Student: The target is 2-amino-4-hydroxy-6-hydroxymethyldihydropteridine pyrophosphokinase from Aquificaceae: MATVYLGLGSNVGDRISYILKAIEKLEEFLEIEKISTVYESKAWGFENQGNFLNFVLKAKTSLLPQELLLKIKKVEKEVGRKERFKWGPREIDIDILLYKDEVIRTKLLKVPHPFLEKRDFFVYPLLEIEPNVIHPIYRKPLKEFKPENTLKPFCCILKV

The starting nanobody, numbered sequentially along its chain, is: QLQLQESGPGLVKPSETLSLTCTVSGGSIITRVSYWGWIRQPPGKGLEWIGHIDYRGRTYYNPSLENRVTISVDTSKNQFSLKLSSVTAADTAVYYCARMIRLVGGGLLVGVRGQGTLVTVSS

Folding the sequences together gives this model.
Amino acid sequence: MATVYLGLGSNVGDRISYILKAIEKLEEFLEIEKISTVYESKAWGFENQGNFLNFVLKAKTSLLPQELLLKIKKVEKEVGRKERFKWGPREIDIDILLYKDEVIRTKLLKVPHPFLEKRDFFVYPLLEIEPNVIHPIYRKPLKEFKPENTLKPFCCILKV
Amino acid sequence: QLQLQESGPGLVKPSETLSLTCTVSGGSIITRVSYWGWIRQPPGKGLEWIGHIDYRGRTYYNPSLENRVTISVDTSKNQFSLKLSSVTAADTAVYYCARMIRLVGGGLLVGVRGQGTLVTVSS
């Protein structure tokens, strides 16, 4: 079983409902072990898009990296992702951030995610789950990259 | 698709114990990220968290109810249950069972829940 980290995001429609549906679909083929705080961030790219809800999950899988990618693309489609312009609104985005400590560079799949260390919505939720994770390419702790942190915890979580 | 369904009596006498069962279908109650919980909505009021349980039996209860609440899980039947003792008219509400996902930061994301069942406390 391989340890994988996925980044999820939604910035259109009922964002929580899309996130919940994605988690349910992913559980059909992943052993989800941990889910970070859900954060709110400003949309990246075009002005006047709604804010993203972003989080990271840790899971175990027996799927090879390319098989995992295909399953993830199917989940995005089933949750209702519509094709739009580049950097436009998304019902759901699911990104492979890490697959064990592997470096994968094929035409269809880049792991670690090319923006892993450059985006607050990847770095900080992942560090919440794995404070000591090592970036496989740079071979140094992810916590050392410190992109600007604009994240706010999402306020619509049931209080316990 | 994961589905949750409440069952149990809809009428309970004051001072008795309210008892409900939630049956989980379309998925396993045995999961690391999910808690199985109870929420209620009294007439004309907002939702109130009652408590939740993991598949191993560890419980978390609303402090305002903790001395009257027992939540239990039966993994062999894919079910979990609620008992609320010493009920009064204030316990009349629609009761929902729900899947709850604990986030590392300490909050809960409420997922799929049942349709709800009205429990009335009356003589």
């Amino acid at each position: 079983m391989a340890t994988v980290y996925l980044g999820l995001g939604s910035n259109v429609g009922d964002r929580i409902s899309y996130i919940l549906k994605a988690i349910e679909k992913l559980e059909e083929f992943l052993e989800i072990e941990k889910i970070s705080t859900v954060y709110e961030s400003k949309a990246w790219g075009f002005e006047n898009q709604g804010n993203f809800l972003n989080f990271v999950l840790k899971a175990k899988t027996s799927l090879l990296p390319q098989e995992l990618l295909l399953k993830i693309k199917k989940v995005e489609k089933e949750v209702g992702r519509k094709e739009r312009f580049k950097w436009g609104p998304r019902e759901i985005d699911i990104d492979i951030l890490l697959y064990k400590d592997e470096v994968i560079r094929t035409k269809l799949l880049k792991v670690p995610h090319p923006f892993l260390e450059k985006r607050d919505f990847f770095v900080y939720p992942l560090l919440e789950i794995e404070p000591n994770v090592i970036h496989p390419i740079y071979r140094k702790p992810l916590k050392e990259f410190k992109p600007e942190n604009t994240l706010k915890p999402f306020c619509c979580i049931l209080k316990v | 698709q994961l589905q949750l369904q409440e069952s149990g009596p809809g009428l309970v006498k004051p001072s008795e114990t309210l008892s409900l069962t939630c049956t989980v279908s379309g998925g396993s109650i045995i999961t690391r990220v999910s808690y199985w919980g109870w929420i209620r909505q009294p007439p004309g009021k907002g939702l109130e968290w009652i408590g939740h349980i993991d598949y191993r039996g560890r419980t978390y209860y609303n402090p305002s109810l903790e001395n009257r609440v027992t939540i239990s899980v039966d993994t062999s039947k894919n079910q979990f249950s609620l008992k609320l003792s010493s009920v009064t008219a204030a316990d009349t509400a629609v009761y929902y069972c729900a899947r709850m996902i604990r986030l590392v930061g300490g909050g809960l994301l409420v997922g799929v829940r049942g349709q709800g069942t009205l429990v009335t406390v009356s003589s």

All structures and binding outcomes here are computed predictions, not assay results.

How does the binder variant Leu103→Tyr/Gly107→Ile fare?

Tutor: It ranks far worse than its parent, the starting design. In CDR3, Leu103 lies against the target's Ile35, Thr37 and Ile157. In the variant the pose shifts: Tyr103 meets target Val160 instead, and Ile107 only grazes the surface. Two new backbone hydrogen bonds form, but binder Arg99 loses its salt bridge to target Glu27, and packing against target Ile23 and Lys34 disappears. Neither mutation can be blamed alone.

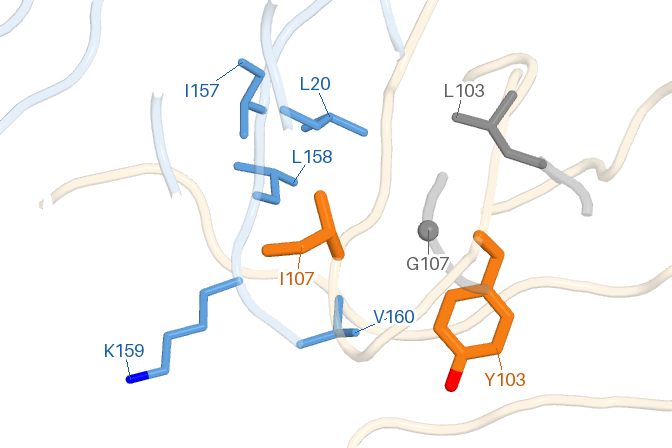
Leu103→Tyr/Gly107→Ile near target Ile157 and Val160, with the parent laid onto the new pose, old side chains gray, new ones orange and target residues blue. The close-ups each come from a single predicted structure, whose polar contacts are dashed; the description keeps to bonds found in a majority of the models.

Student: What about Arg32→Thr in CDR1?

Tutor: It ranks about the same, so the parent stays. Arginine forms a salt bridge with target Glu33, whereas threonine hydrogen-bonds to the backbone of target Ile32. One polar contact may make up for the other.

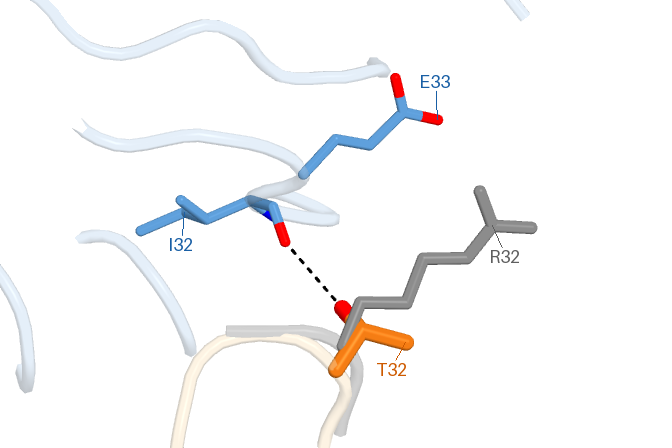
Arg32→Thr beside target Ile32 and Glu33.

Student: And Gly111→Tyr in CDR3?

Tutor: That ranks worse. Glycine hardly reaches target Leu20, while tyrosine rests against target Ile23 and Glu24 and hydrogen-bonds to the Glu24 backbone. These added contacts don't explain the decline; perhaps the loop needs glycine's flexibility here.

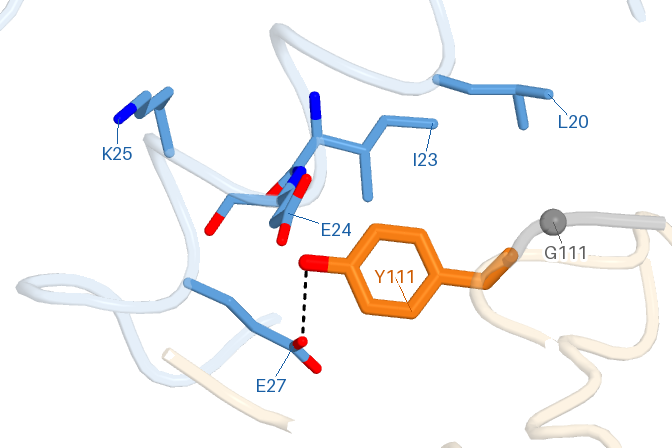
Gly111→Tyr with target Leu20, Ile23 and Glu24.

Student: What happens with Leu109→Arg in the same loop?

Tutor: The variant ranks far worse. The parent's leucine sits against Ile16 and Leu20, a nonpolar patch of target helix. With arginine, the binder cannot be placed reliably. A likely reason is the cost of burying a charge among hydrophobic side chains.

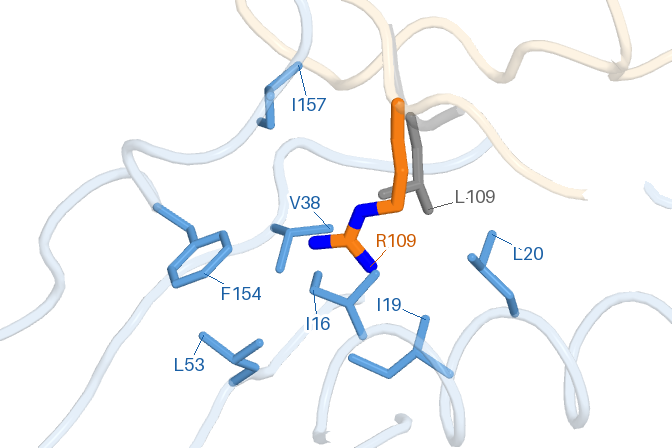
Leu109→Arg laid onto the parent's pose, near target Ile16, Leu20 and Ile157.

Student: How about Leu103→Tyr/Gly111→Phe?

Tutor: This pair ranks far worse, and no dependable pose emerges. Aromatic rings replace both the leucine that contacts target Ile35, Thr37 and Ile157 and the glycine near target Leu20. They may be too bulky for the loop's fit. Both variants with Tyr103 fare badly, but each carries another mutation, so the cause stays open.

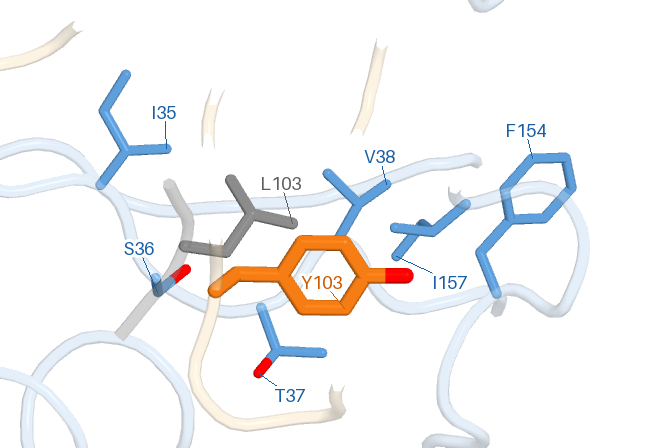
Leu103→Tyr laid onto the parent's pose, near target Ile35, Thr37 and Ile157.

Student: What does Val104→Lys do in CDR3?

Tutor: It ranks far worse. Valine contacts target Lys34 and Glu128, and its backbone hydrogen-bonds to that of target Ile35. Lysine keeps the bond and lies against target Ser36, Glu128 and Ile129, without forming a salt bridge. Binder Ile39 and Gly105 gain contacts, while binder Leu108 loses its backbone bond to target Leu158. The long, charged side chain seems to disturb how the loop sits.

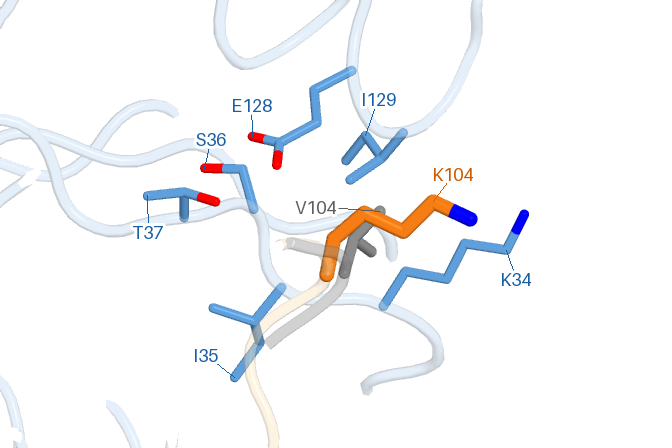
Val104→Lys among target Lys34, Ile35, Ser36, Glu128 and Ile129.

Student: And Val110→Asp, further along CDR3?

Tutor: It also ranks far worse. Valine makes a hydrophobic contact with target Leu158, while the aspartate variant has no trustworthy placement. A carboxylate probably gives up water here and gets little back from a leucine.

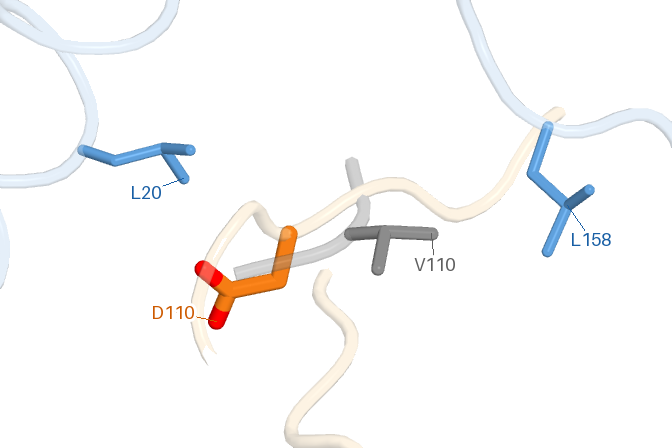
Val110→Asp laid onto the parent's pose, near target Leu20 and Leu158.

Student: How does Arg32→Lys compare?

Tutor: It ranks better and becomes the parent. Lysine keeps the salt bridge to target Glu33 and adds one to Glu31. Its flexible, positively charged side chain appears to suit this pair of acids.

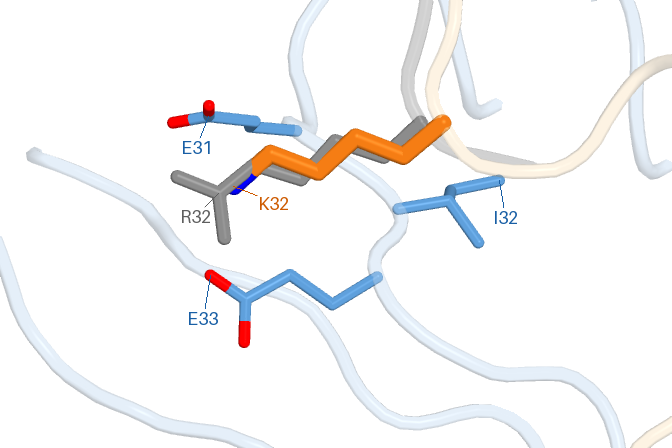
Arg32→Lys with target Glu31, Ile32 and Glu33.

Student: What about Leu109→Ile on that parent?

Tutor: This ranks better too, and is carried forward with Lys32. The side chain still meets target Leu20 but exchanges Ile16 for Ile157, while binder Ile101 loses its packing against target Ile23. Unlike arginine, isoleucine keeps the site nonpolar, and branching closer to the backbone may fit it better between the target's helix and loop.

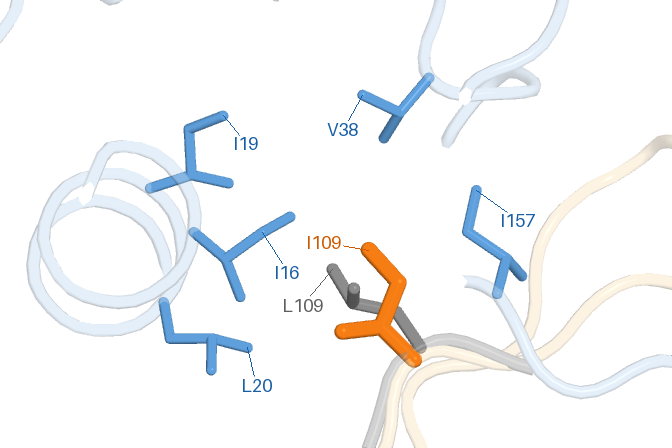
Leu109→Ile among target Ile16, Leu20 and Ile157.

Student: And Leu108→Phe next door?

Tutor: The ranking is about level, and leucine stays. Leu108 has a backbone hydrogen bond with target Leu158, whereas Phe108 only brushes target Cys156 and Ile157. That bond therefore looks dispensable in this parent.

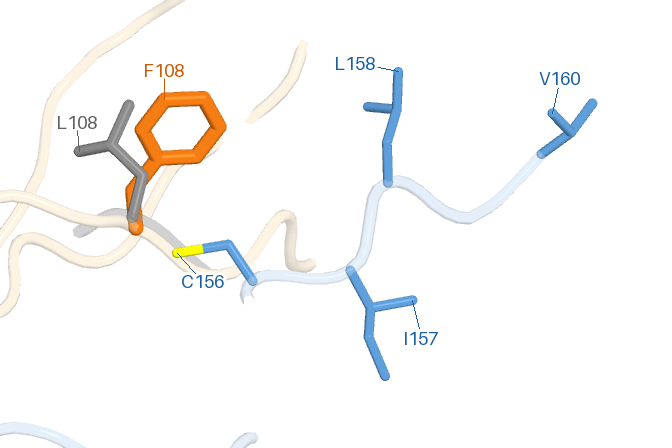
Leu108→Phe near target Cys156, Ile157 and Leu158.

Student: What comes of Gly107→Leu?

Tutor: It ranks far worse. Glycine makes only a glancing contact with target Ile157. Leucine reaches target Lys159, but binder Val104 loses its contact with target Lys34, and binder Gly105 its hydrogen bond to target Glu128. A bulky side chain here may reshape CDR3, which would also fit the earlier variant containing Ile107.

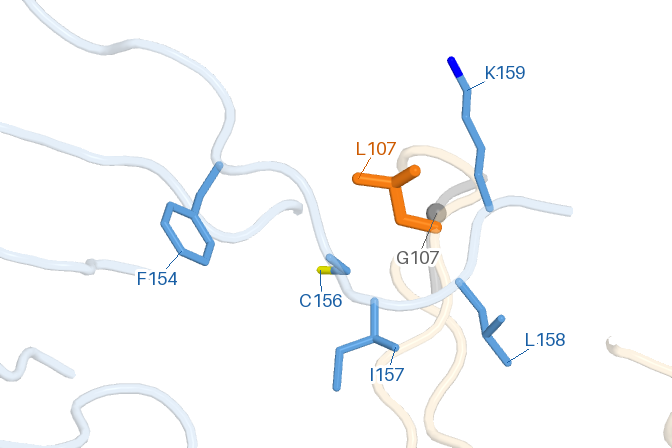
Gly107→Leu near target Ile157, Leu158 and Lys159.

Student: How does Val33→Ile/Arg102→Lys do?

Tutor: The pair ranks better, and both mutations join the parent. In CDR1, Val33 lies along the target strand from Ile32 to Ile35; isoleucine keeps those contacts except for Lys34. In CDR3, residue 102 scarcely meets target Ile35 as either arginine or lysine. The contacts offer no clear reason for the gain, and neither mutation can take the credit alone.

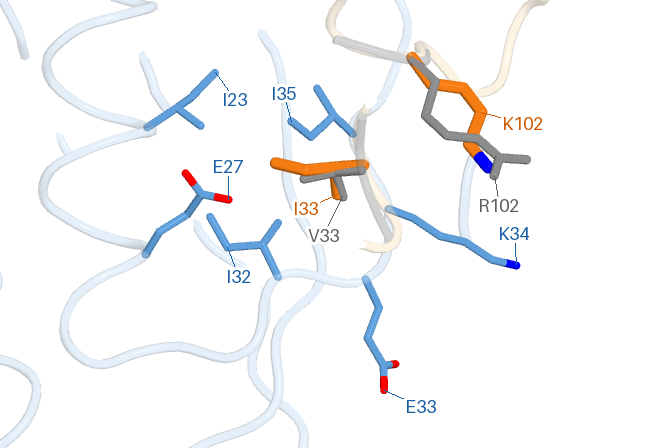
Val33→Ile/Arg102→Lys with target Ile32, Glu33, Lys34 and Ile35.

Student: What if the binder now reverts with Lys32→Arg?

Tutor: It ranks much the same, so lysine remains. Both residues rest against target Glu33 and form a salt bridge with it. Lysine's extra bridge to Glu31 is absent in this parent, which may be why its earlier advantage doesn't show.

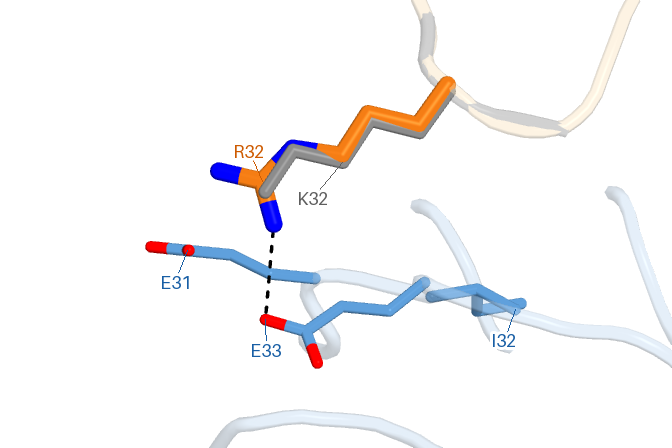
Lys32→Arg beside target Glu31, Ile32 and Glu33.

Student: And Gly106→Ile/Val110→Tyr, both in CDR3?

Tutor: Together they rank far worse. Residue 106 goes from skimming target Val160 to making a backbone hydrogen bond with target Thr37. Tyr110 keeps valine's contact with target Leu158 but loses Ile157. The binder's framework residue Trp49 parts from target Val160, and binder Val104 and Gly105 lose their hold on target Glu128. Added bulk may displace the loop, though either mutation could be responsible.

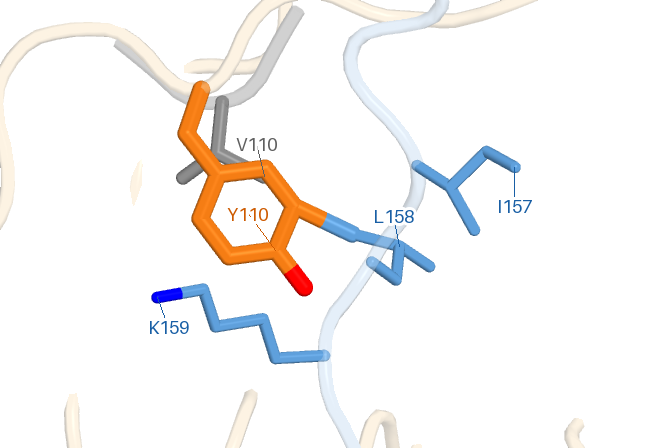
Val110→Tyr with target Ile157, Leu158 and Lys159.

Student: What does Val104→Thr give?

Tutor: An essentially unchanged ranking, so valine is kept. Threonine preserves the backbone pairing with target Ile35 and the contact with Glu128, and adds a hydrogen bond to the Ile35 backbone. Valine's packing against Lys34 and Ile35 is lost, as is that of binder Trp49 against target Leu158 and Val160. Threonine's valine-like shape may explain why it is tolerated where lysine is not.

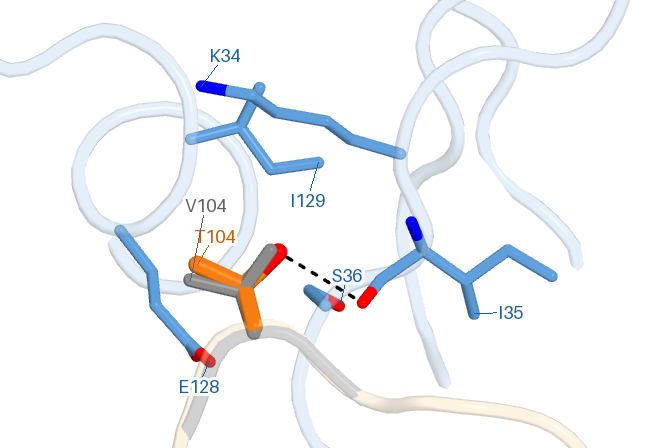
Val104→Thr among target Lys34, Ile35 and Glu128.

Student: How about Val112→Lys in CDR3?

Tutor: It ranks about even with the parent and isn't adopted. Either side chain only just reaches target Glu24, and lysine forms no salt bridge there. Simply placing an opposite charge nearby seems to offer little.

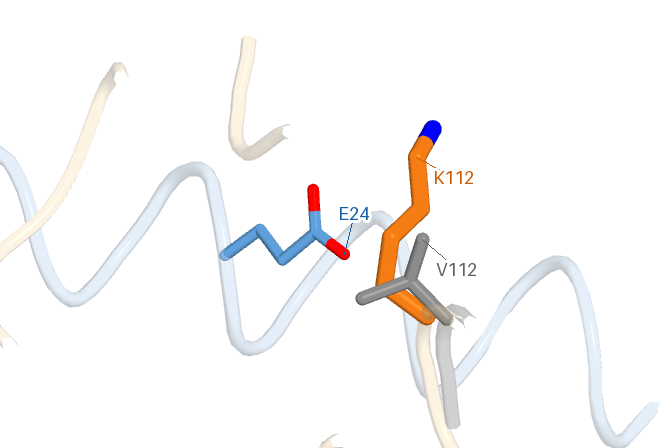
Val112→Lys near target Glu24.

Student: And Gly105→Leu?

Tutor: The ranking hardly moves, and glycine stays. Its backbone hydrogen bond to target Glu128 gives way to leucine packing against the same residue, plausibly an even trade. So not every glycine in this loop is essential.

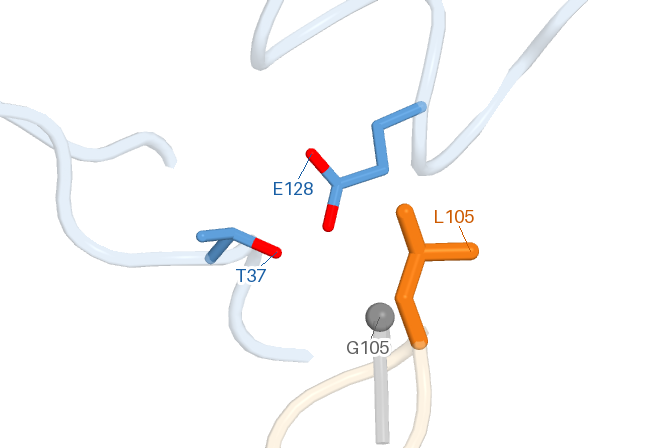
Gly105→Leu beside target Thr37 and Glu128.

Student: Which design is best overall?

Tutor: The one carrying Arg32→Lys/Val33→Ile/Arg102→Lys/Leu109→Ile. It ranks far better than the start, and its interface is predicted with confidence. Its sequence is: QLQLQESGPGLVKPSETLSLTCTVSGGSIITKISYWGWIRQPPGKGLEWIGHIDYRGRTYYNPSLENRVTISVDTSKNQFSLKLSSVTAADTAVYYCARMIKLVGGGLIVGVRGQGTLVTVSS

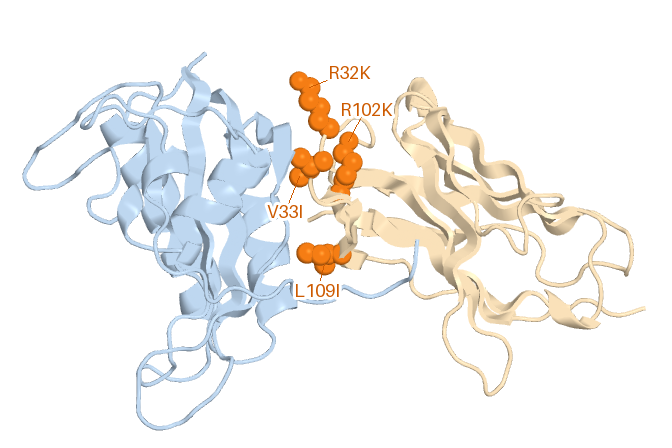
The final complex, with the target pale blue, the binder pale orange and side chains that differ from the start as orange spheres.

Student: What does this target want from a binder?

Tutor: The predictions favor a CDR3 with compact, mostly nonpolar side chains: Leu103 against target Ile35 and Thr37, Val110 against target Ile157 and Leu158, and isoleucine over leucine at 109. At 104 they favor a small branched residue, valine or threonine, whose backbone pairs with target Ile35.

Around that core, the favored design places CDR1's Ile33 on the target strand, with framework Trp49 and CDR2's His52 against target Val160. Positive charges meet the target's acids: Arg99 pairs with Glu27, and lysine or arginine at binder position 32 with Glu33.

The predictions argue against arginine at 109, aspartate at 110 and lysine at 104, and against bulky replacements for Gly107 or Gly111. Tyrosine at 103 or 110 and isoleucine at 106 are suspect, though seen only in paired mutations. Positions 105, 108 and 112 accept the substitutions tried, with no gain in predicted binding.